A minibinder against an Escherichia coli glycosyl transferase family 1 domain-containing protein

The starting design is a 63-residue minibinder that lays two helices against a glycosyl transferase family 1 domain-containing protein from Escherichia coli.

The target sequence, which may be one domain of the protein, is: MNKSLVRNNNKKDVRIFYPAVPRIFKNFEVIIRAAQILQDKNIHFYLTFDGTENKYAKRIYKLASELKNVHFLGYLNATEMVNFYQDSDIICFPSKLETWGLPLSEAKTYKKWIFAADLPYAHEVLYNYSKTRYFPFDDEKILVRYILEYTSKNMHEDIKNSRVNFNNVRCIDWF

The starting binder is: MTKEESEAAIAAEKEFIRRLFRYNYEGEPDPEYRRKKAREDERFIAENAEDIEDFAIQLARAQ

The predicted pose of the binder on its target:
Amino acid sequence: MNKSLVRNNNKKDVRIFYPAVPRIFKNFEVIIRAAQILQDKNIHFYLTFDGTENKYAKRIYKLASELKNVHFLGYLNATEMVNFYQDSDIICFPSKLETWGLPLSEAKTYKKWIFAADLPYAHEVLYNYSKTRYFPFDDEKILVRYILEYTSKNMHEDIKNSRVNFNNVRCIDWF
Amino acid sequence: MTKEESEAAIAAEKEFIRRLFRYNYEGEPDPEYRRKKAREDERFIAENAEDIEDFAIQLARAQ
């Protein structure tokens, strides 16, 4: 049975998806801290591991053990990935490090709001993508602010982010 | 795995992480800024050593 988000027409939830393997530099800590602040809101975070993968995954799972708004999905196959991208409201990428930013590049195709770490890799992948906000990777308060702006419908698209960075031109977006 | 193999796997993983961090600031013109960021990276690696080492050993064993 494929994993998917349950649609509930009687409930206005906000769904945040972060597809990443549980490596230390993926920065799930900022997600957990944001979720703590937001636990009295109908705002839910979906992560693609189950807490058994390694010591870091176990630690993140334990940190979230008292939170009802953090959901550990485990591994998602390709169909399940599509379902979660489509059914989420916000795609969040707080990673400190990326090699190619492929998950972030893939997220653009779903036309969702993307909240990403304010780091060069994210700006390179998301240039020319209007539904984006950048937050300091260690500042859950800024991330929370953007999420609350989304829920209150106060967000405006960044219509053009036409930045060219020749030092960071890679195979992911060749002209 | 031998102790030597484990230590090599750990060192390789830490160096991989250093290279990823440097990508975020290697283009910055101020060398003192780059040195400051490098010191922050080493603190991160030291503070997270158990998790980094655990991942490195698991990766090496899977090969």

All structures and binding changes here are computed predictions, and none has been measured.

On binder helix 1, F16, I17, L20 and F21 cover a patch formed by target F25, L97 and T99. Around them, binder E13 pairs with target R23, binder Y23 meets target Y121 and E124, and binder N24 reaches the backbone of target K96. On helix 2, F44, N48 and D51 gather around target I24, while D54, F55 and Q58 lie against target K55, R23 and N54, respectively. Each design below is made from the best one so far, the reference, and compared with it.

Put simply, E13→V is predicted to make the binder stick far less tightly. The glutamate on helix 1 forms a salt bridge with target R23, and valine has neither the charge nor the reach to replace it. The variant cannot be placed reliably on the target, so blaming the lost bridge is an inference.

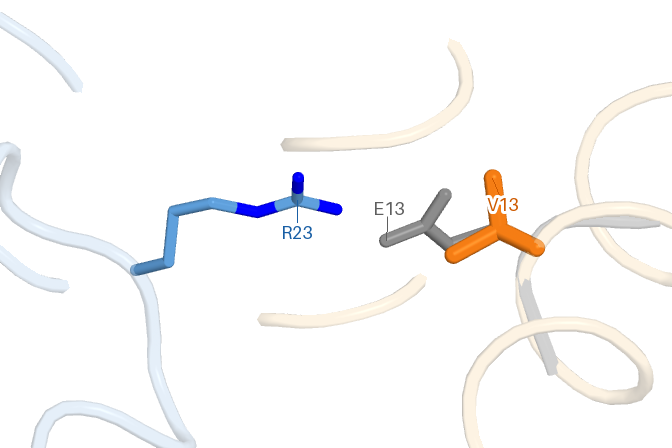
E13→V overlaid on the reference pose near target R23, with the old side chain gray, the new one orange and target residues blue. The close-ups each come from a single predicted structure, whose polar contacts are dashed; only those that persist from model to model count as bonds in the text.

Carrying Y23→N, the design is expected to bind about as well as the reference. The tyrosine rests against target Y121 and hydrogen bonds to E124, whereas asparagine holds no consistent contact. Those interactions look useful but apparently contribute little, and the reference stays as it is.

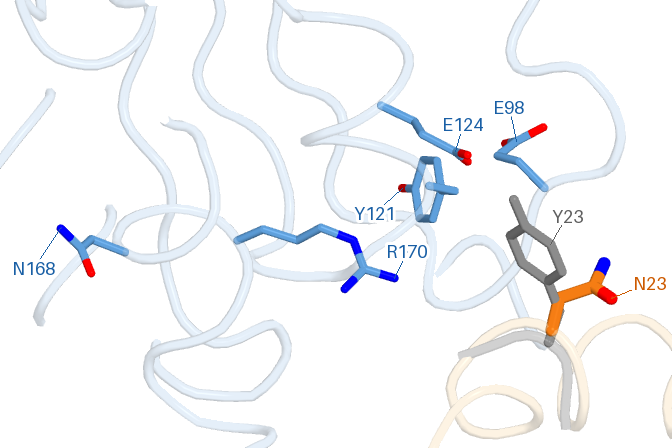
Y23→N with target E98, Y121, E124, N168 and R170.

The N24→E variant is modelled as a far worse binder. Asparagine on helix 1 hydrogen bonds to the backbone of target K96, and with glutamate no dependable binding mode emerges. A longer, charged side chain that cannot donate a hydrogen bond may be a poor partner for that backbone.

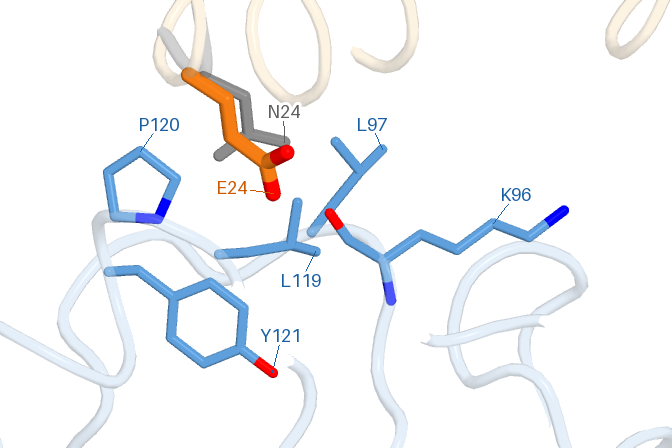
N24→E overlaid on the reference pose, with target K96, L97, L119, P120 and Y121.

I17→F greatly destabilizes the predicted complex. Binder I17 sits against target F25, where a second aromatic ring might seem welcome, yet the variant finds no convincing placement. I suspect that the ring is too bulky for a space that suits isoleucine.

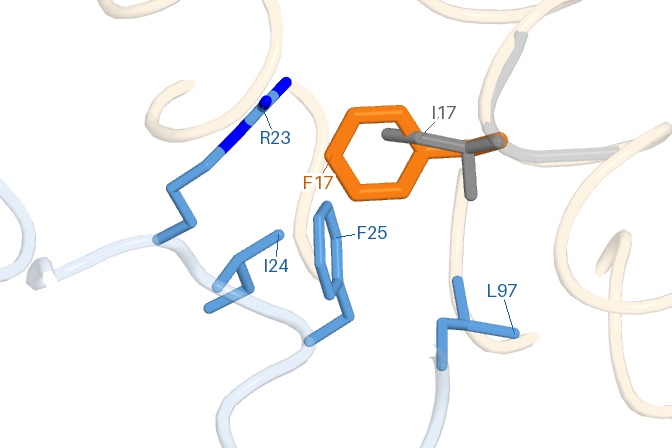
I17→F overlaid on the reference pose, with target R23, I24, F25 and L97.

Set against the reference, L20→A has roughly equivalent computed binding. Leucine touches target F25, L97 and T99, while alanine keeps only L97. Binder F16, a helical turn away, picks up target F25, which may offset the loss. The substitution is not carried forward.

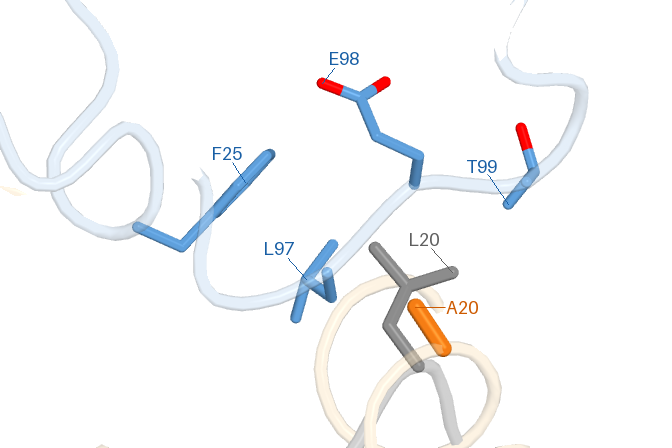
L20→A with target F25, L97, E98 and T99.

D51→Y greatly increases the binder's predicted affinity. The aspartate on helix 2 touches target I24 and Y56 and forms a salt bridge with R59. Tyrosine gives up the bridge but lies against all three, and against target K55 too. Lysine and arginine have long hydrocarbon stems, so this basic patch plausibly rewards a broad ring more than a small counter-charge. This design becomes the reference.

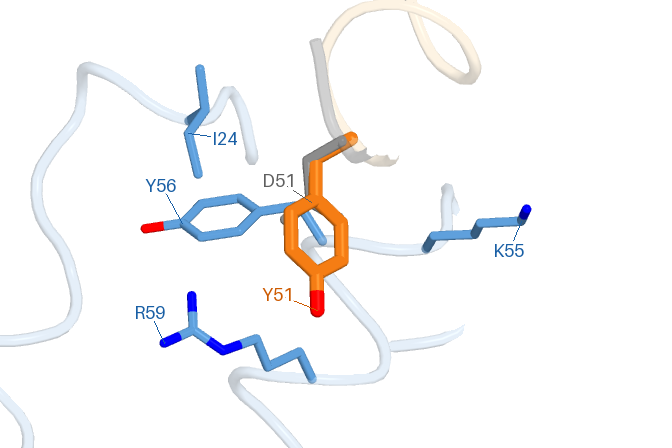
D51→Y with target I24, K55, Y56 and R59.

Y23→R makes the modelled binder stick more tightly. In the current reference, the tyrosine contacts target Y121 and W174 and hydrogen bonds to E124. Arginine instead bonds to the backbone of target T99, and binder L20 loses touch with target F25. Since asparagine here made little difference, the gain probably comes from what the long, flexible donor can reach. Y23→R joins D51→Y in the reference.

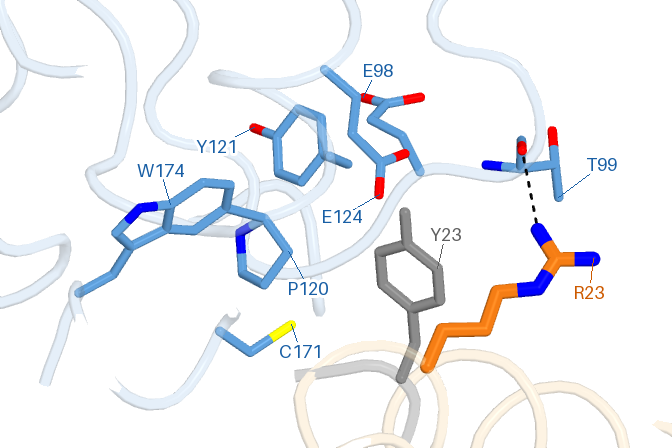
Y23→R with target residues including T99, Y121, E124 and W174.

With F44→W, predicted binding is little different from the reference. The larger ring on helix 2 keeps target I24 and adds F25. Binder L20 regains target F25, and binder R23 adds contacts with target T99 and the E98 backbone. However, binder I52 leaves target I24, and binder Q58 loses its hydrogen bond to the target E53 backbone. Gains and losses may cancel, and F44 stays.

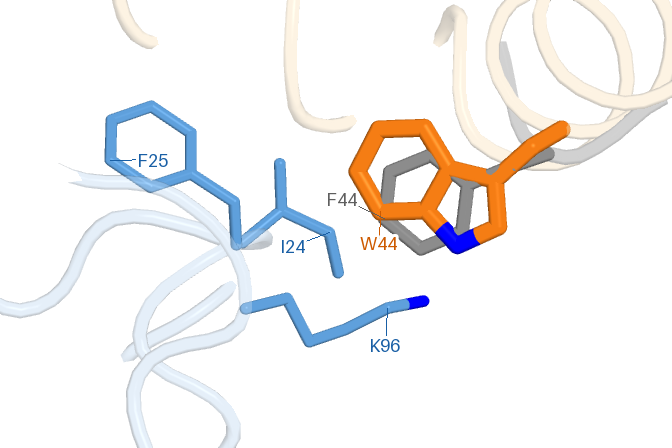
F44→W with target I24, F25 and K96.

The F21→V variant is a worse binder by prediction. Both side chains touch target L97, and binder L20 even recovers target F25, so the contacts alone do not explain the drop. Valine may cover the leucine less fully, and its branched side chain is less suited to a helix.

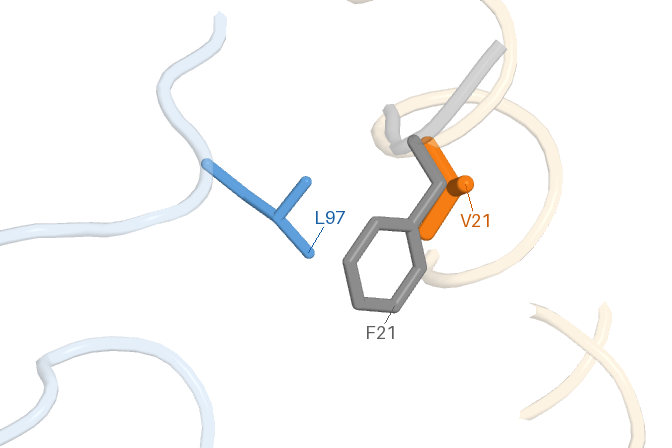
F21→V with target L97.

N48→D strongly destabilizes the modelled complex. Aspartate keeps asparagine's contact with target I24 and adds a salt bridge to R59, while binder R23 gains a hydrogen bond to the target E98 backbone. These contacts would suggest an improvement. One possibility is that stripping water from a carboxylate beside the hydrophobic I24 costs more than the bridge repays.

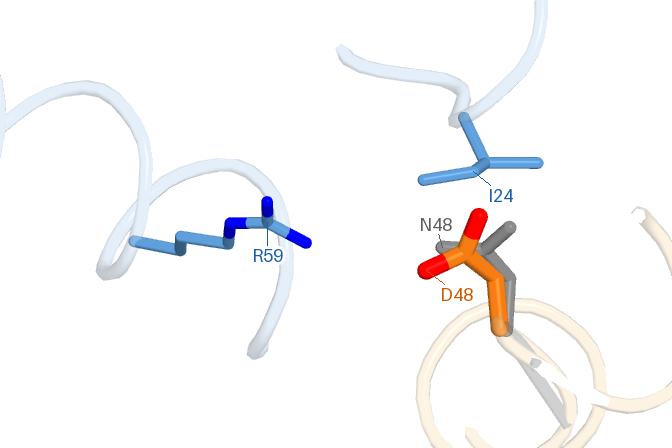
N48→D with target I24 and R59.

Compared with the reference, L20→G has better computed binding. Leucine lies against target L97 and T99, whereas glycine only grazes L97. Its neighbours make up the coverage: binder F16 gains target F25 and L97, and binder F21 gains F25. Removing the side chain seems to let both rings settle onto the patch. Alanine, tried in the starting design, brought only F16 onto F25, which may be why it made little difference. The reference now carries D51→Y + Y23→R + L20→G.

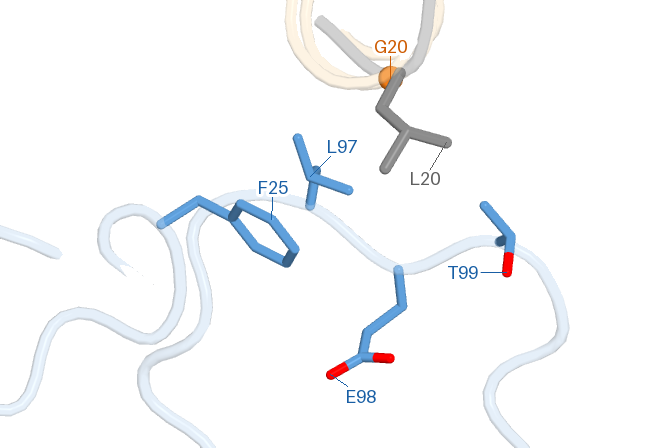
L20→G with target F25, L97, E98 and T99.

E50→K sharply decreases predicted affinity. In the reference, this helix 2 glutamate lies along target K55 and forms a salt bridge with it. The variant has no trustworthy bound arrangement, but turning an attractive pair into two neighbouring positive charges is a likely cause.

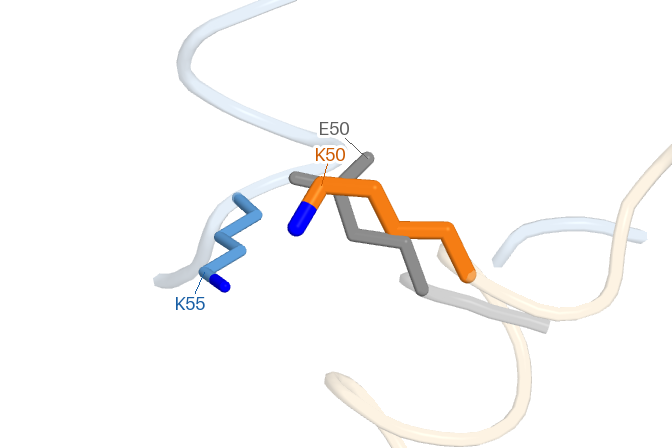
E50→K overlaid on the reference pose, with target K55.

F21→M leaves the binder predicted to stick about as before. Phenylalanine now touches target F25, K96 and L97, and methionine retains the latter two. A long, flexible hydrophobic side chain appears to be an adequate stand-in where the shorter valine was not. The reference keeps F21.

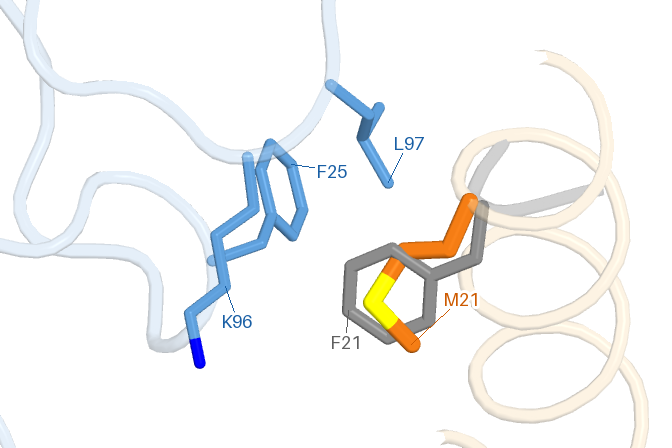
F21→M with target F25, K96 and L97.

Carrying D54→F, the design is expected to be a far weaker binder. The aspartate on helix 2 rests against target K55 and hydrogen bonds to its backbone. Phenylalanine cannot make that bond, and the variant's position on the target is uncertain. Although a ring suits binder position 51, this site one turn along seems to need a polar group.

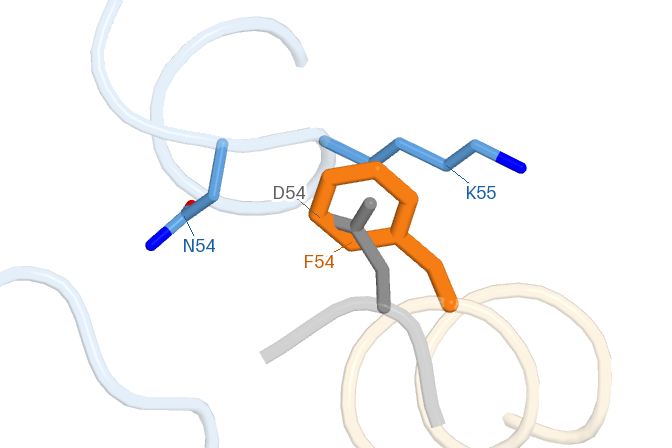
D54→F overlaid on the reference pose, with target N54 and K55.

The N24→D variant is modelled as a far worse binder. Here asparagine bonds to the target K96 backbone and also touches L119 and P120. Aspartate is almost the same size, yet it yields no well-defined complex. Together with the glutamate result, this points to the negative charge or the missing amide donor, more than to length.

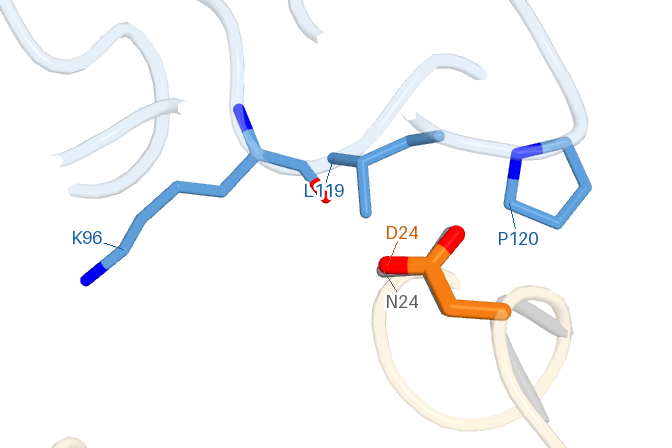
N24→D overlaid on the reference pose, with target K96, L119 and P120.

F55→Y leaves the predicted stability of the complex essentially unchanged. Either ring on helix 2 lies against target R23, and the added hydroxyl finds no new partner. The shared aromatic face presumably does the work, and F55 is retained.

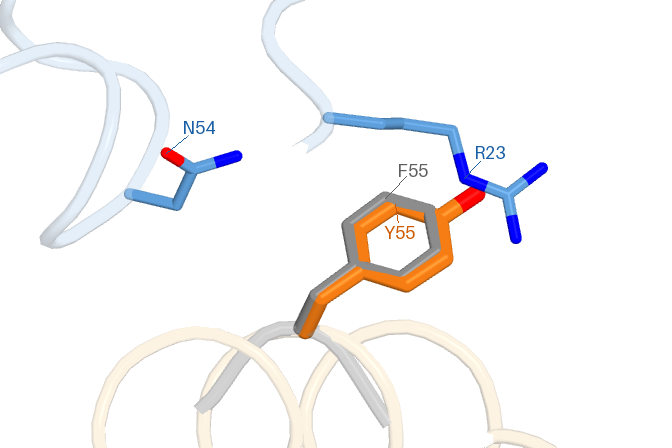
F55→Y with target R23 and N54.

Against the reference, F21→D has far worse computed binding. The phenylalanine covers target F25, K96 and L97, and the aspartate variant cannot be positioned with any certainty. Despite the nearby lysine, a short charged group probably sits badly on this largely nonpolar surface, consistent with methionine being tolerated and valine falling short.

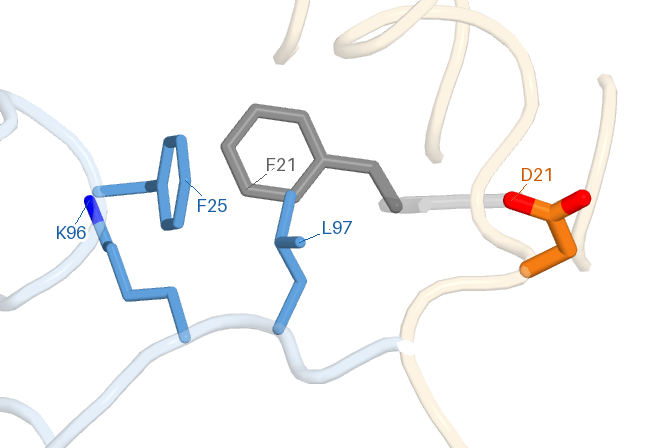
F21→D overlaid on the reference pose, with target F25, K96 and L97.

F44→W, now made alongside G20, does not appreciably alter predicted affinity. Tryptophan again adds target F25 to the contact with I24, but binder F21 loses F25. The two rings may simply be trading the same surface, and the reference is unchanged.

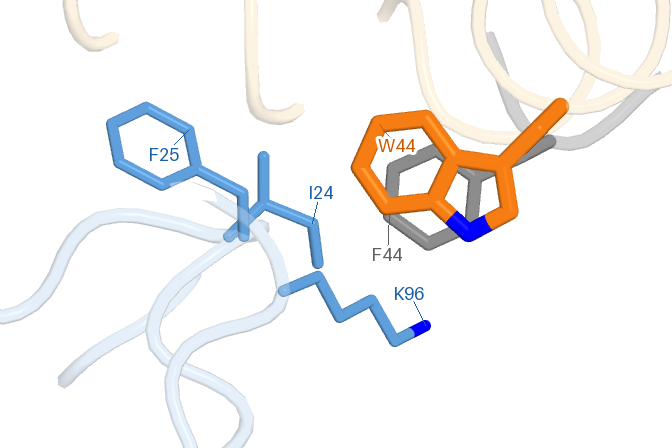
F44→W shown with target I24, F25 and K96.

The best design overall carries L20→G + Y23→R + D51→Y. It is predicted to bind far better than the starting design, and its interface is modelled with confidence.

Its sequence is: MTKEESEAAIAAEKEFIRRGFRRNYEGEPDPEYRRKKAREDERFIAENAEYIEDFAIQLARAQ

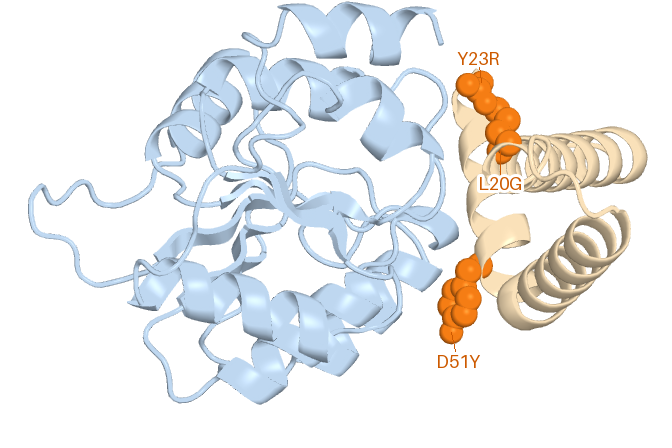
The whole final complex, with the target pale blue, the binder pale orange and the substitutions L20→G, Y23→R and D51→Y as orange spheres.

The predictions favor a binder that covers the target's nonpolar surfaces with well-fitted side chains and keeps specific polar contacts around them. On helix 1, that means F16, I17 and a phenylalanine or methionine at 21 over target F25, L97 and T99, with glycine at 20 apparently leaving them room. On helix 2, it means tyrosine at 51 across target I24, K55, Y56 and R59, the largest single gain. Phenylalanine or tryptophan at 44 and a neutral N48 suit target I24, and phenylalanine or tyrosine at 55 suits target R23.

Among polar contacts, the predictions favor binder E13 and E50 opposite target R23 and K55, and binder R23, N24 and D54 bonding to the target backbone at T99, K96 and K55, respectively. They disfavor acidic residues at binder positions 21, 24 and 48, phenylalanine at 17 or 54, valine at 13 or 21, and lysine at 50. An extra contact or salt bridge is not enough by itself to improve predicted binding, so each should be weighed against its surroundings and against what the neighbouring residues lose.